The target was a 4'-phosphopantetheinyl transferase superfamily protein from Bacteroidales, possibly a single domain of it.

Target sequence: MLRINDNIETVSEDTLIAEMALLPQWRRQEALRYKHMTGRRESVMAFRLLQEMTGIRDLEFVIGEHGKPSIKGHPELHFNLSHCHCAVACAVDDAPVGVDIERVGRYKRFLAECTLSDDEFHHIHYSSPDTSVPRPSAETDLLFTVLWTKKEALIKLLGIGIGSAEHIRNVLADYDGKVLFDTVVDKSGRYVCTEARFLSCAKLLMFGKKQ

Starting nanobody: QVQLQESGGGLVQAGGSLRLSCAASGGTSSIKAMAWFRQAPGKAREFAAGIIISSGYTDYEDSVKGRFTISRDNAKNTMYLQMNSLKPEDTAVYYCAASADRLIGSLDLEVLFDYWGKGTQVTVSS

Predicted complex (target, then binder):
């Protein structure tokens, strides 16, 4: 199950204090280390969303080899968190899950040149594989954000380090029948959120053998 | 392992020019992009200029656009930053950085770069 809270910018300081009182003490102390209200708000509201979705008030994390947290005492629960300036996202499931949420407006051609395959690069810049008709820049930005959230959600789903990410070449086609991407675009255009899941346990074993 | 060595830093008067060099060695065929970052005293390190090796595409931070020019000599595996019309605000440690063909993880340009030089000081006096 995926939930997005996209109203975090309107959370008042008084509301944030009330939400922090519902955190376990260790998490409240971590939240207080944020120097800026924006980061504190994102951190607190993401954790609160996880508490609400799981019904577990006293969550404790066990940190995996590549920094992916799991819930202590609940090995059957899989979760993933992501946040940006305007929103927080949480996914909870009985199987591995990855989620990424990103603000629209971060496209730079230099980034696309560094991170995209030729097919992906062409896809975001042109309206058809067989034509040189360029897309509007706002559409390129949105599509770049979609591809980026797919790549990040996939890395989180796999639980791999950045060094293994070179094998993630083309999220447009290479994962058909293996990974389900569920992409949500904010109706007012502020963000994109992508959830990634394996389509079956047999396909999870096939991905694991490549390690 | 890719190794990066900067040179050409120093003291210059406002309005003057400097040319920074970055020599790359070891495993350089895997490099996809190179860039210059800078860190002014008390500030975060920021992207200044970058070049994509295969296409020659260049990009610049707005504050240096028109004054700085990044270029590369493929035969020498050396990247250059020509800095003209220098201002006191350009005073910083300048770092050479290189990216392999495998960076994913953040929309922050700095995270794309795997290999870093030790930096060279540029000081612009008023």
């Amino acid at each position: 199950m995926l939930r997005i809270n996209d109203n975090i910018e309107t959370v008042s300081e008084d509301t944030l204090i009330a939400e922090m009182a519902l955190l376990p003490q260790w998490r409240r102390q971590e939240a207080l280390r944020y120097k800026h209200m924006t980061g504190r708000r994102e951190s607190v509201m993401a954790f609160r969303l996880l508490q609400e979705m799981t019904g577990i008030r006293d969550l404790e994390f066990v940190i995996g080899e590549h920094g992916k947290p799991s819930i202590k005492g609940h090995p059957e629960l899989h979760f993933n968190l992501s946040h940006c300036h305007c929103a927080v996202a949480c996914a909870v499931d009985d199987a591995p899950v990855g989620v990424d949420i990103e603000r629209v407006g971060r496209y730079k051609r230099f980034l696309a040149e560094c991170t995209l395959s030729d097919d992906e690069f062409h896809h975001i810049h042109y309206s058809s594989p067989d034509t040189s008709v360029p897309r509007p820049s706002a559409e390129t930005d949105l599509l770049f954000t979609v591809l980026w959230t797919k790549k990040e959600a996939l890395i989180k789903l796999l639980g791999i380090g950045i060094g293994s990410a070179e094998h993630i070449r083309n999220v447009l086609a290479d994962y058909d029948g293996k990974v389900l991407f569920d992409t949500v675009v904010d109706k007012s255009g502020r963000y994109v959120c992508t959830e990634a899941r394996f389509l079956s346990c047999a396909k999870l074993l096939m991905f694991g053998k490549k390690q | 392992q890719v190794q990066l060595q900067e040179s050409g830093g120093g003291l210059v008067q406002a309005g003057g020019s400097l040319r920074l060099s970055c020599a790359a060695s070891g495993g350089t065929s895997s490099i996809k992009a190179m860039a210059w970052f800078r860190q002014a005293p008390g500030k975060a390190r920021e992207f200044a200029a970058g070049i994509i090796i295969s296409s020659g595409y260049t990009d610049y931070e707005d504050s240096v656009k028109g004054r700085f020019t990044i270029s590369r000599d493929n035969a020498k595996n050396t990247m250059y930053l020509q800095m003209n019309s220098l201002k006191p605000e350009d005073t910083a440690v300048y770092y050479c950085a290189a990216s392999a063909d495998r960076l994913i993880g953040s929309l922050d340009l700095e995270v794309l770069f795997d290999y870093w030089g030790k930096g060279t000081q540029v000081t612009v006096s008023s």

The site was mostly helical, combining the target's hydrophobic F110, L111, F144 and W148 with charged residues such as E113, K151 and E152. Numbering ran sequentially along each chain, not by an antibody scheme. All structures and binding changes were computed, and none was measured in the lab.

The first round made the replacement L107→F in CDR3, where leucine lay against target E102, R106, L111, F144 and W148. Predicted affinity rose, and this became the working design. Phenylalanine touched the same residues, probably filling the pocket more fully, and binder S55 gained a hydrogen bond to target E113.

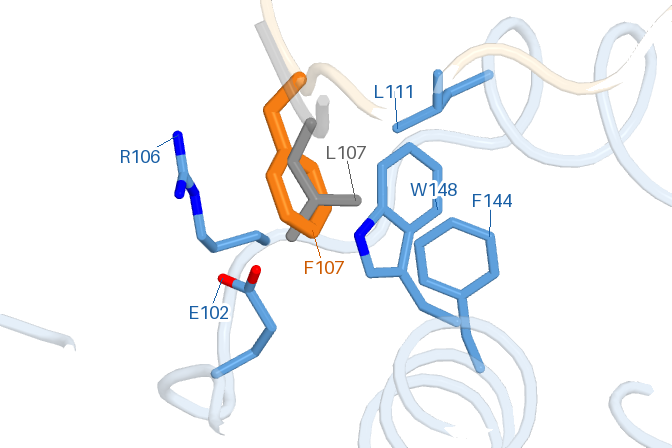
L107→F among target E102, R106, L111, F144 and W148, with the old side chain gray, the new one orange and target residues blue. Dashes in these pictures mark polar contacts in a single prediction; the discussion ignores those that don't recur across predictions.

Next came L112→S, at a CDR3 leucine resting on target C114. Predicted affinity fell, so leucine stayed. Serine only grazed C114 and T115, likely offering too little nonpolar surface, and binder S55 lost its hydrogen bond.

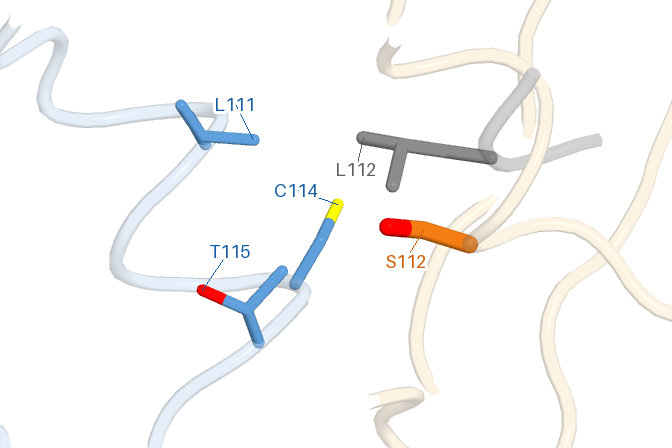
L112→S beside target L111, C114 and T115.

Round three tried L103→F in CDR3, where leucine merely brushed target T115, K151, E166 and I168. The replacement was predicted to stabilize the complex and joined the working design. The ring settled against target T115, W148, K151, I155 and A165, apparently reaching surface that leucine could not. Binder K32 also gained a hydrogen bond to the backbone of target L116.

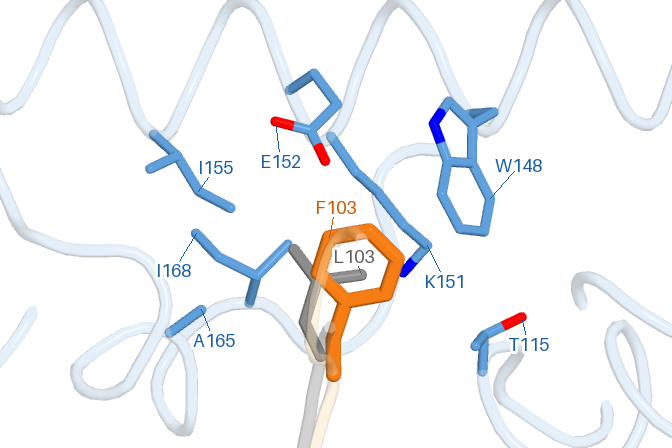
L103→F with target T115, W148, K151, I155 and A165.

In CDR2, S55→I replaced the serine hydrogen-bonded to target E113. This lowered predicted affinity and was dropped. Isoleucine, which has no hydroxyl to offer a carboxylate, made only glancing contact with target R109 and E113.

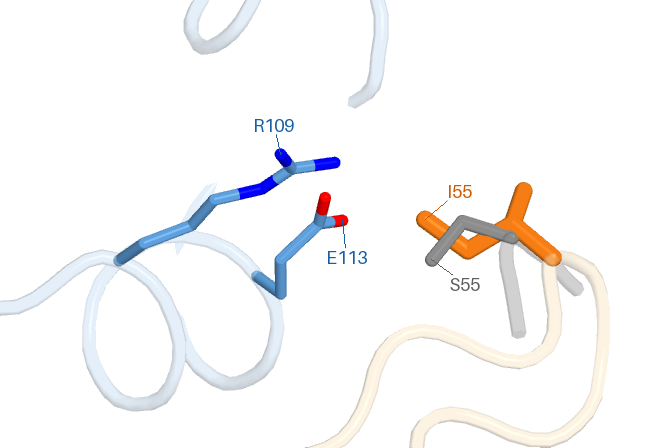
S55→I near target R109 and E113.

F107→L put leucine back where the ring met target E102, R106, L111 and W148. The complex was predicted to be less stable, and phenylalanine remained. Leucine touched target R106, F144 and W148 but not E102 or L111, suggesting a looser fit, and hydrogen bonds shifted elsewhere.

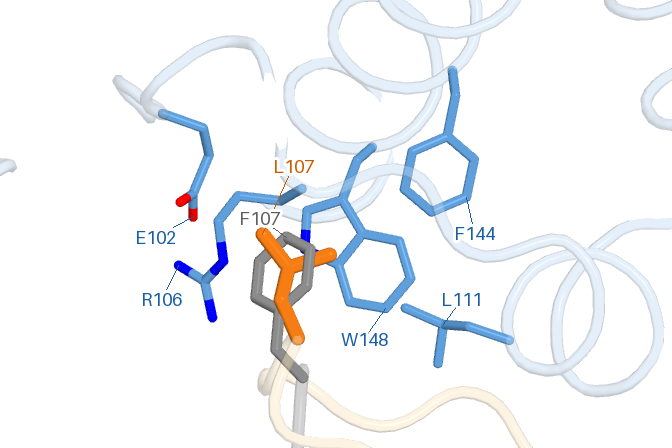
F107→L among target E102, R106, L111, F144 and W148.

Round six tested S106→Q at a CDR3 serine lightly touching target L111, W148 and E152. Predicted affinity dropped, and serine was kept. Glutamine found no firm contact, while binder S55 and R102 lost their hydrogen bonds to the target. The longer side chain may have nudged the loop.

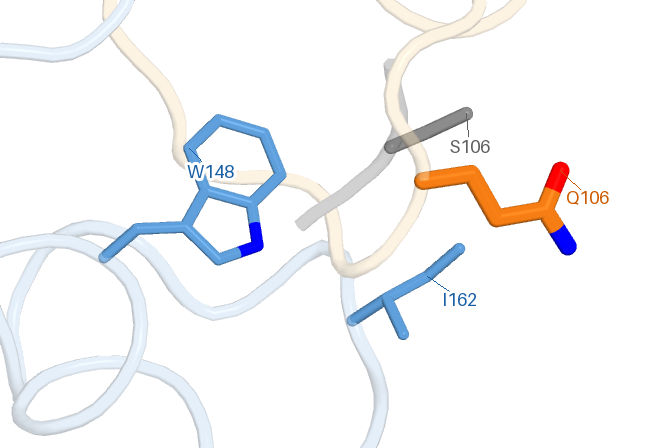
S106→Q near target W148 and I162.

R102→Y changed a CDR3 arginine that hydrogen-bonded to the backbone of target G163 and lay against E166. It was predicted to destabilize the complex severely and was discarded. Tyrosine sat against target C114 instead, and binder F103 came away from target W148 and K151. Arginine's reach and positive charge may have helped position the loop.

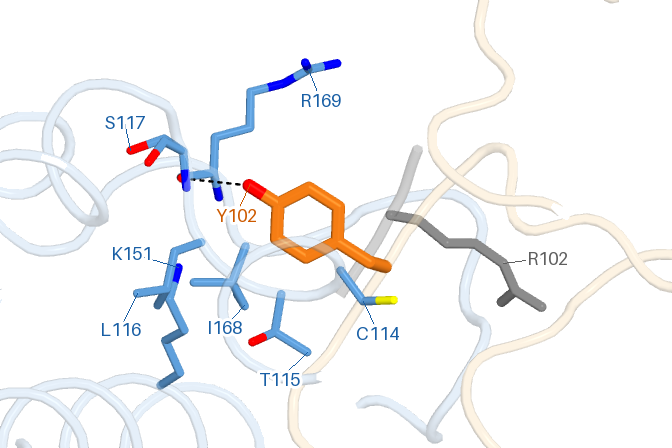
R102→Y with target C114, T115, K151, I168 and R169.

Round eight combined Y57→Q in CDR2 with D101→E and G105→W in CDR3. Tyrosine had covered target R109 and F110, aspartate had grazed R169, and glycine had skimmed W148, E152 and I162. Predicted affinity fell sharply, and none was retained. Glutamine kept only target R109, and glutamate had no steady partner. Tryptophan pressed against target T115, F144, W148 and K151, while binder F103 lost T115. Crowding was plausible, but no single replacement could be blamed.

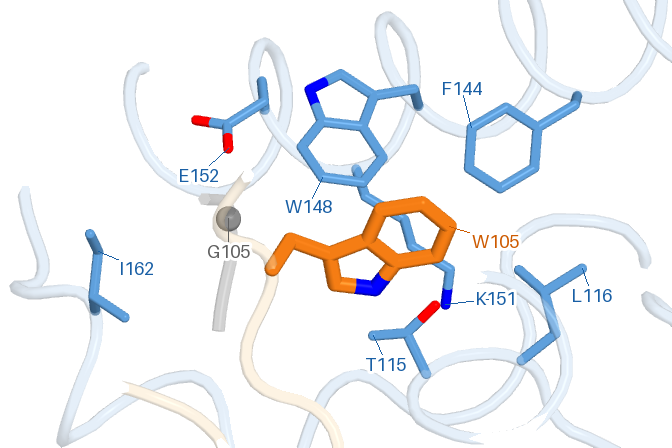
G105→W with target T115, F144, W148 and K151.

F107→T put a small polar residue in place of the ring contacting target E102, R106, L111 and W148. Predicted affinity declined, leaving the working design unchanged. Threonine hydrogen-bonded to target R106 and still touched L111 and W148, but the bond apparently did not make up for the missing ring.

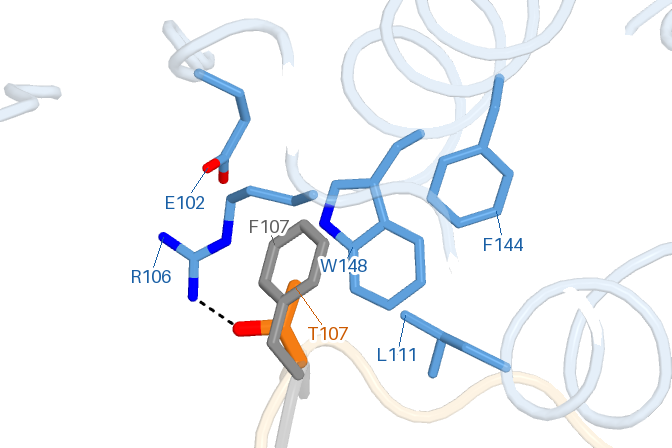
F107→T among target E102, R106, L111, F144 and W148.

In round ten, I52→K replaced a CDR2 isoleucine lying against target F110 and E113. The model predicted destabilization, so isoleucine stayed. Lysine hydrogen-bonded to the backbone of E113 but left F110, and binder S55 and R102 lost their hydrogen bonds. Nonpolar cover for F110 seemed to matter more than a positive charge near E113.

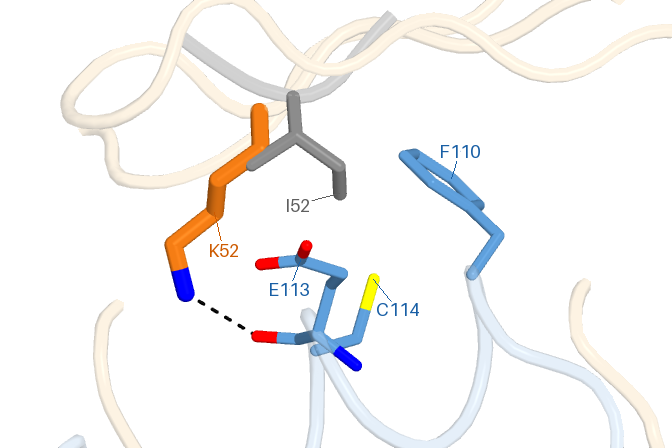
I52→K beside target F110, E113 and C114.

G50→R introduced a long side chain at a CDR2 glycine just within reach of target F110. Predicted affinity fell steeply, and the variant was set aside. It could not be placed reliably on the target, so its contacts were unknown. There may have been no room for arginine beside F110.

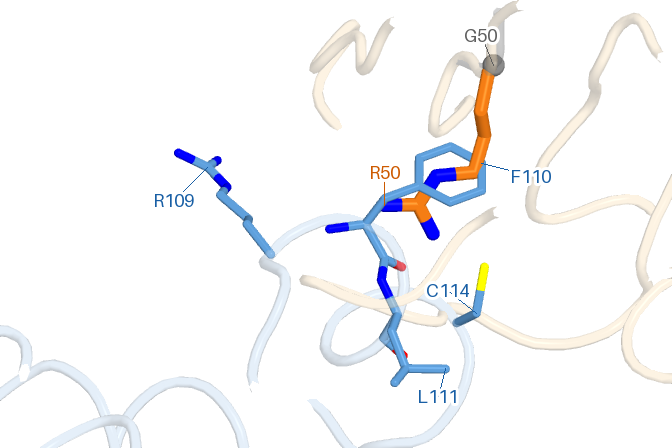
G50→R laid onto the working design's pose, with target R109, F110, L111 and C114.

S106→H revisited the serine that skimmed target L111, W148 and E152. A fall in predicted affinity kept serine in place. Histidine only brushed L111 and W148. The contacts explained little, though this result and the glutamine one both fitted a preference for a small residue.

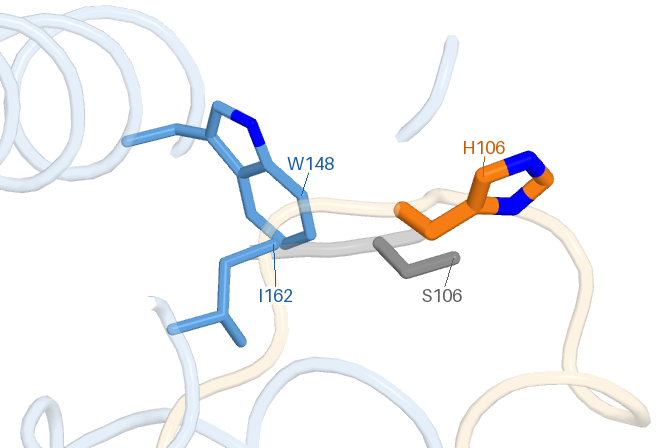
S106→H near target W148 and I162.

Y57→D exchanged the tyrosine over target R109 and F110 for an acid. The replacement was predicted to destabilize the complex greatly and was not kept. Aspartate lost both contacts and sat close to target E113, probably adding charge repulsion to the loss of aromatic packing.

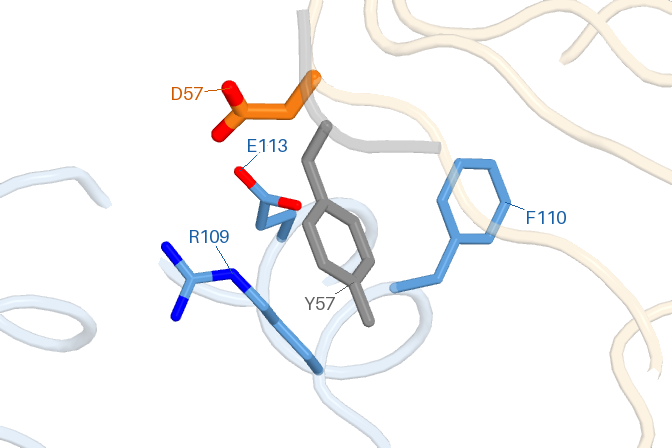
Y57→D with target R109, F110 and E113.

Round fourteen combined S54→K in CDR2 with V111→P and D114→E in CDR3, all at residues without steady target contact. Predicted affinity rose, and all three entered the working design. Lysine formed a salt bridge with target D118, while proline and glutamate stayed clear of the target. The bridge was a plausible cause, but an effect of the other two on loop shape could not be excluded.

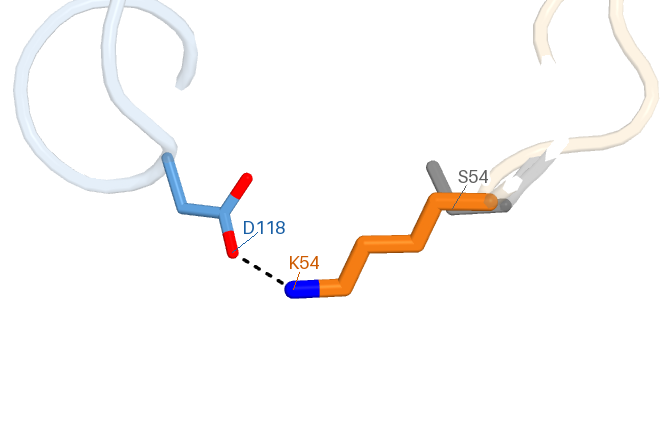
S54→K with target D118.

F107→A trimmed the ring that met target E102, R106, L111 and W148 to a methyl group. Predicted affinity went down, and the ring was retained. Alanine scarcely reached R106, presumably leaving the pocket largely empty.

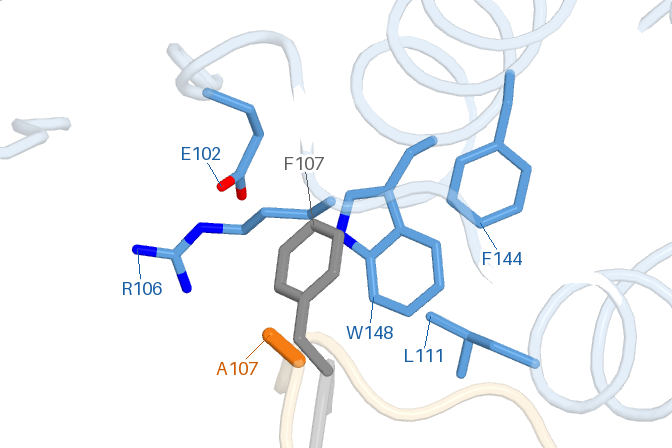
F107→A among target E102, R106, L111, F144 and W148.

F107→L was then repeated in the updated working design, where the ring had those same neighbors. It was predicted to destabilize the complex and was not adopted. Leucine touched them all, plus target F144, but binder K32 lost its bond to target L116 and framework F47 left target F110. The shape of the fit seemed more important than the number of neighbors.

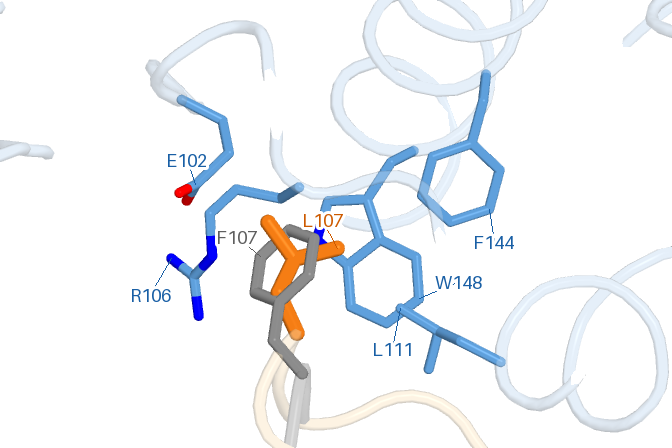
F107→L with target E102, R106, L111, F144 and W148.

F107→Y added a hydroxyl to the ring lying against target E102, R106, L111 and W148. Predicted affinity was essentially unchanged, and phenylalanine stayed. Tyrosine kept those contacts and hydrogen-bonded to W148, suggesting that the ring supplied the benefit and the hydroxyl was merely tolerated.

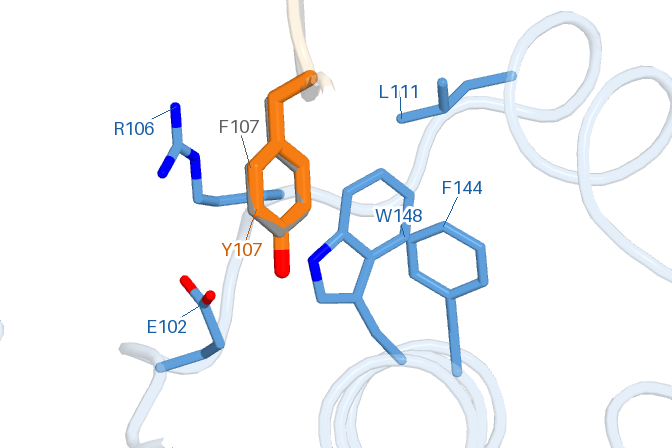
F107→Y among target E102, R106, L111, F144 and W148.

I51→L swapped isomers at a CDR2 position that grazed target F110. Predicted affinity held steady, and the replacement was not carried forward. Leucine touched F110 just as lightly, consistent with a peripheral role.

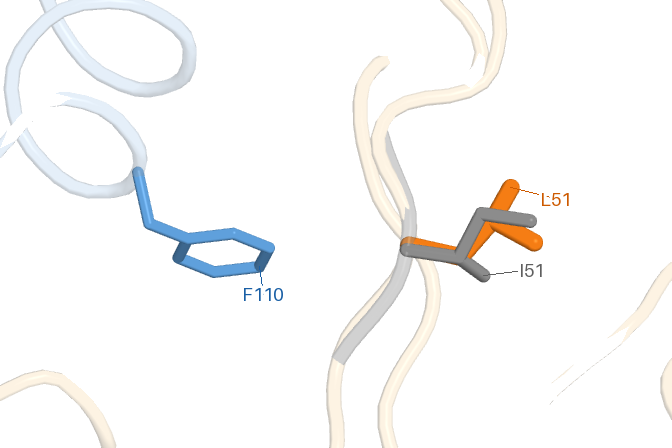
I51→L near target F110.

The best design was the one from round fourteen, carrying S54→K, L103→F, L107→F, V111→P and D114→E. Its predicted affinity was far above the start's, and its interface was modelled with confidence.

Final nanobody: QVQLQESGGGLVQAGGSLRLSCAASGGTSSIKAMAWFRQAPGKAREFAAGIIIKSGYTDYEDSVKGRFTISRDNAKNTMYLQMNSLKPEDTAVYYCAASADRFIGSFDLEPLFEYWGKGTQVTVSS

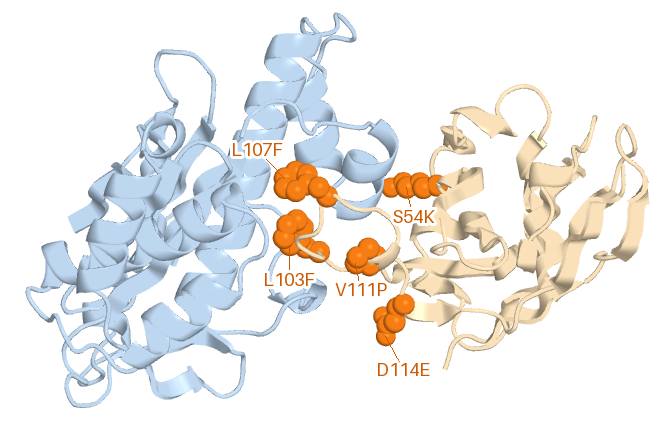
The final complex, with the target pale blue, the binder pale orange and side chains that differ from the start as orange spheres.

Overall, the predictions favored aromatic rings on CDR3 around target W148: phenylalanine or tyrosine at binder 107, toward target R106 and L111, and phenylalanine at binder 103, toward target K151 and I155. They favored nonpolar cover for target F110, including binder I52 and Y57, and binder L112 against target C114. The preferred polar partners were binder S55 for target E113 and binder R102 near target G163 and E166, with binder K54 for target D118 a less certain addition. They disfavored nonaromatic residues at binder 107, larger side chains at 50 and 106, an acid at 57 near target E113, and trading hydrophobic contact at 52 or 107 for a hydrogen bond.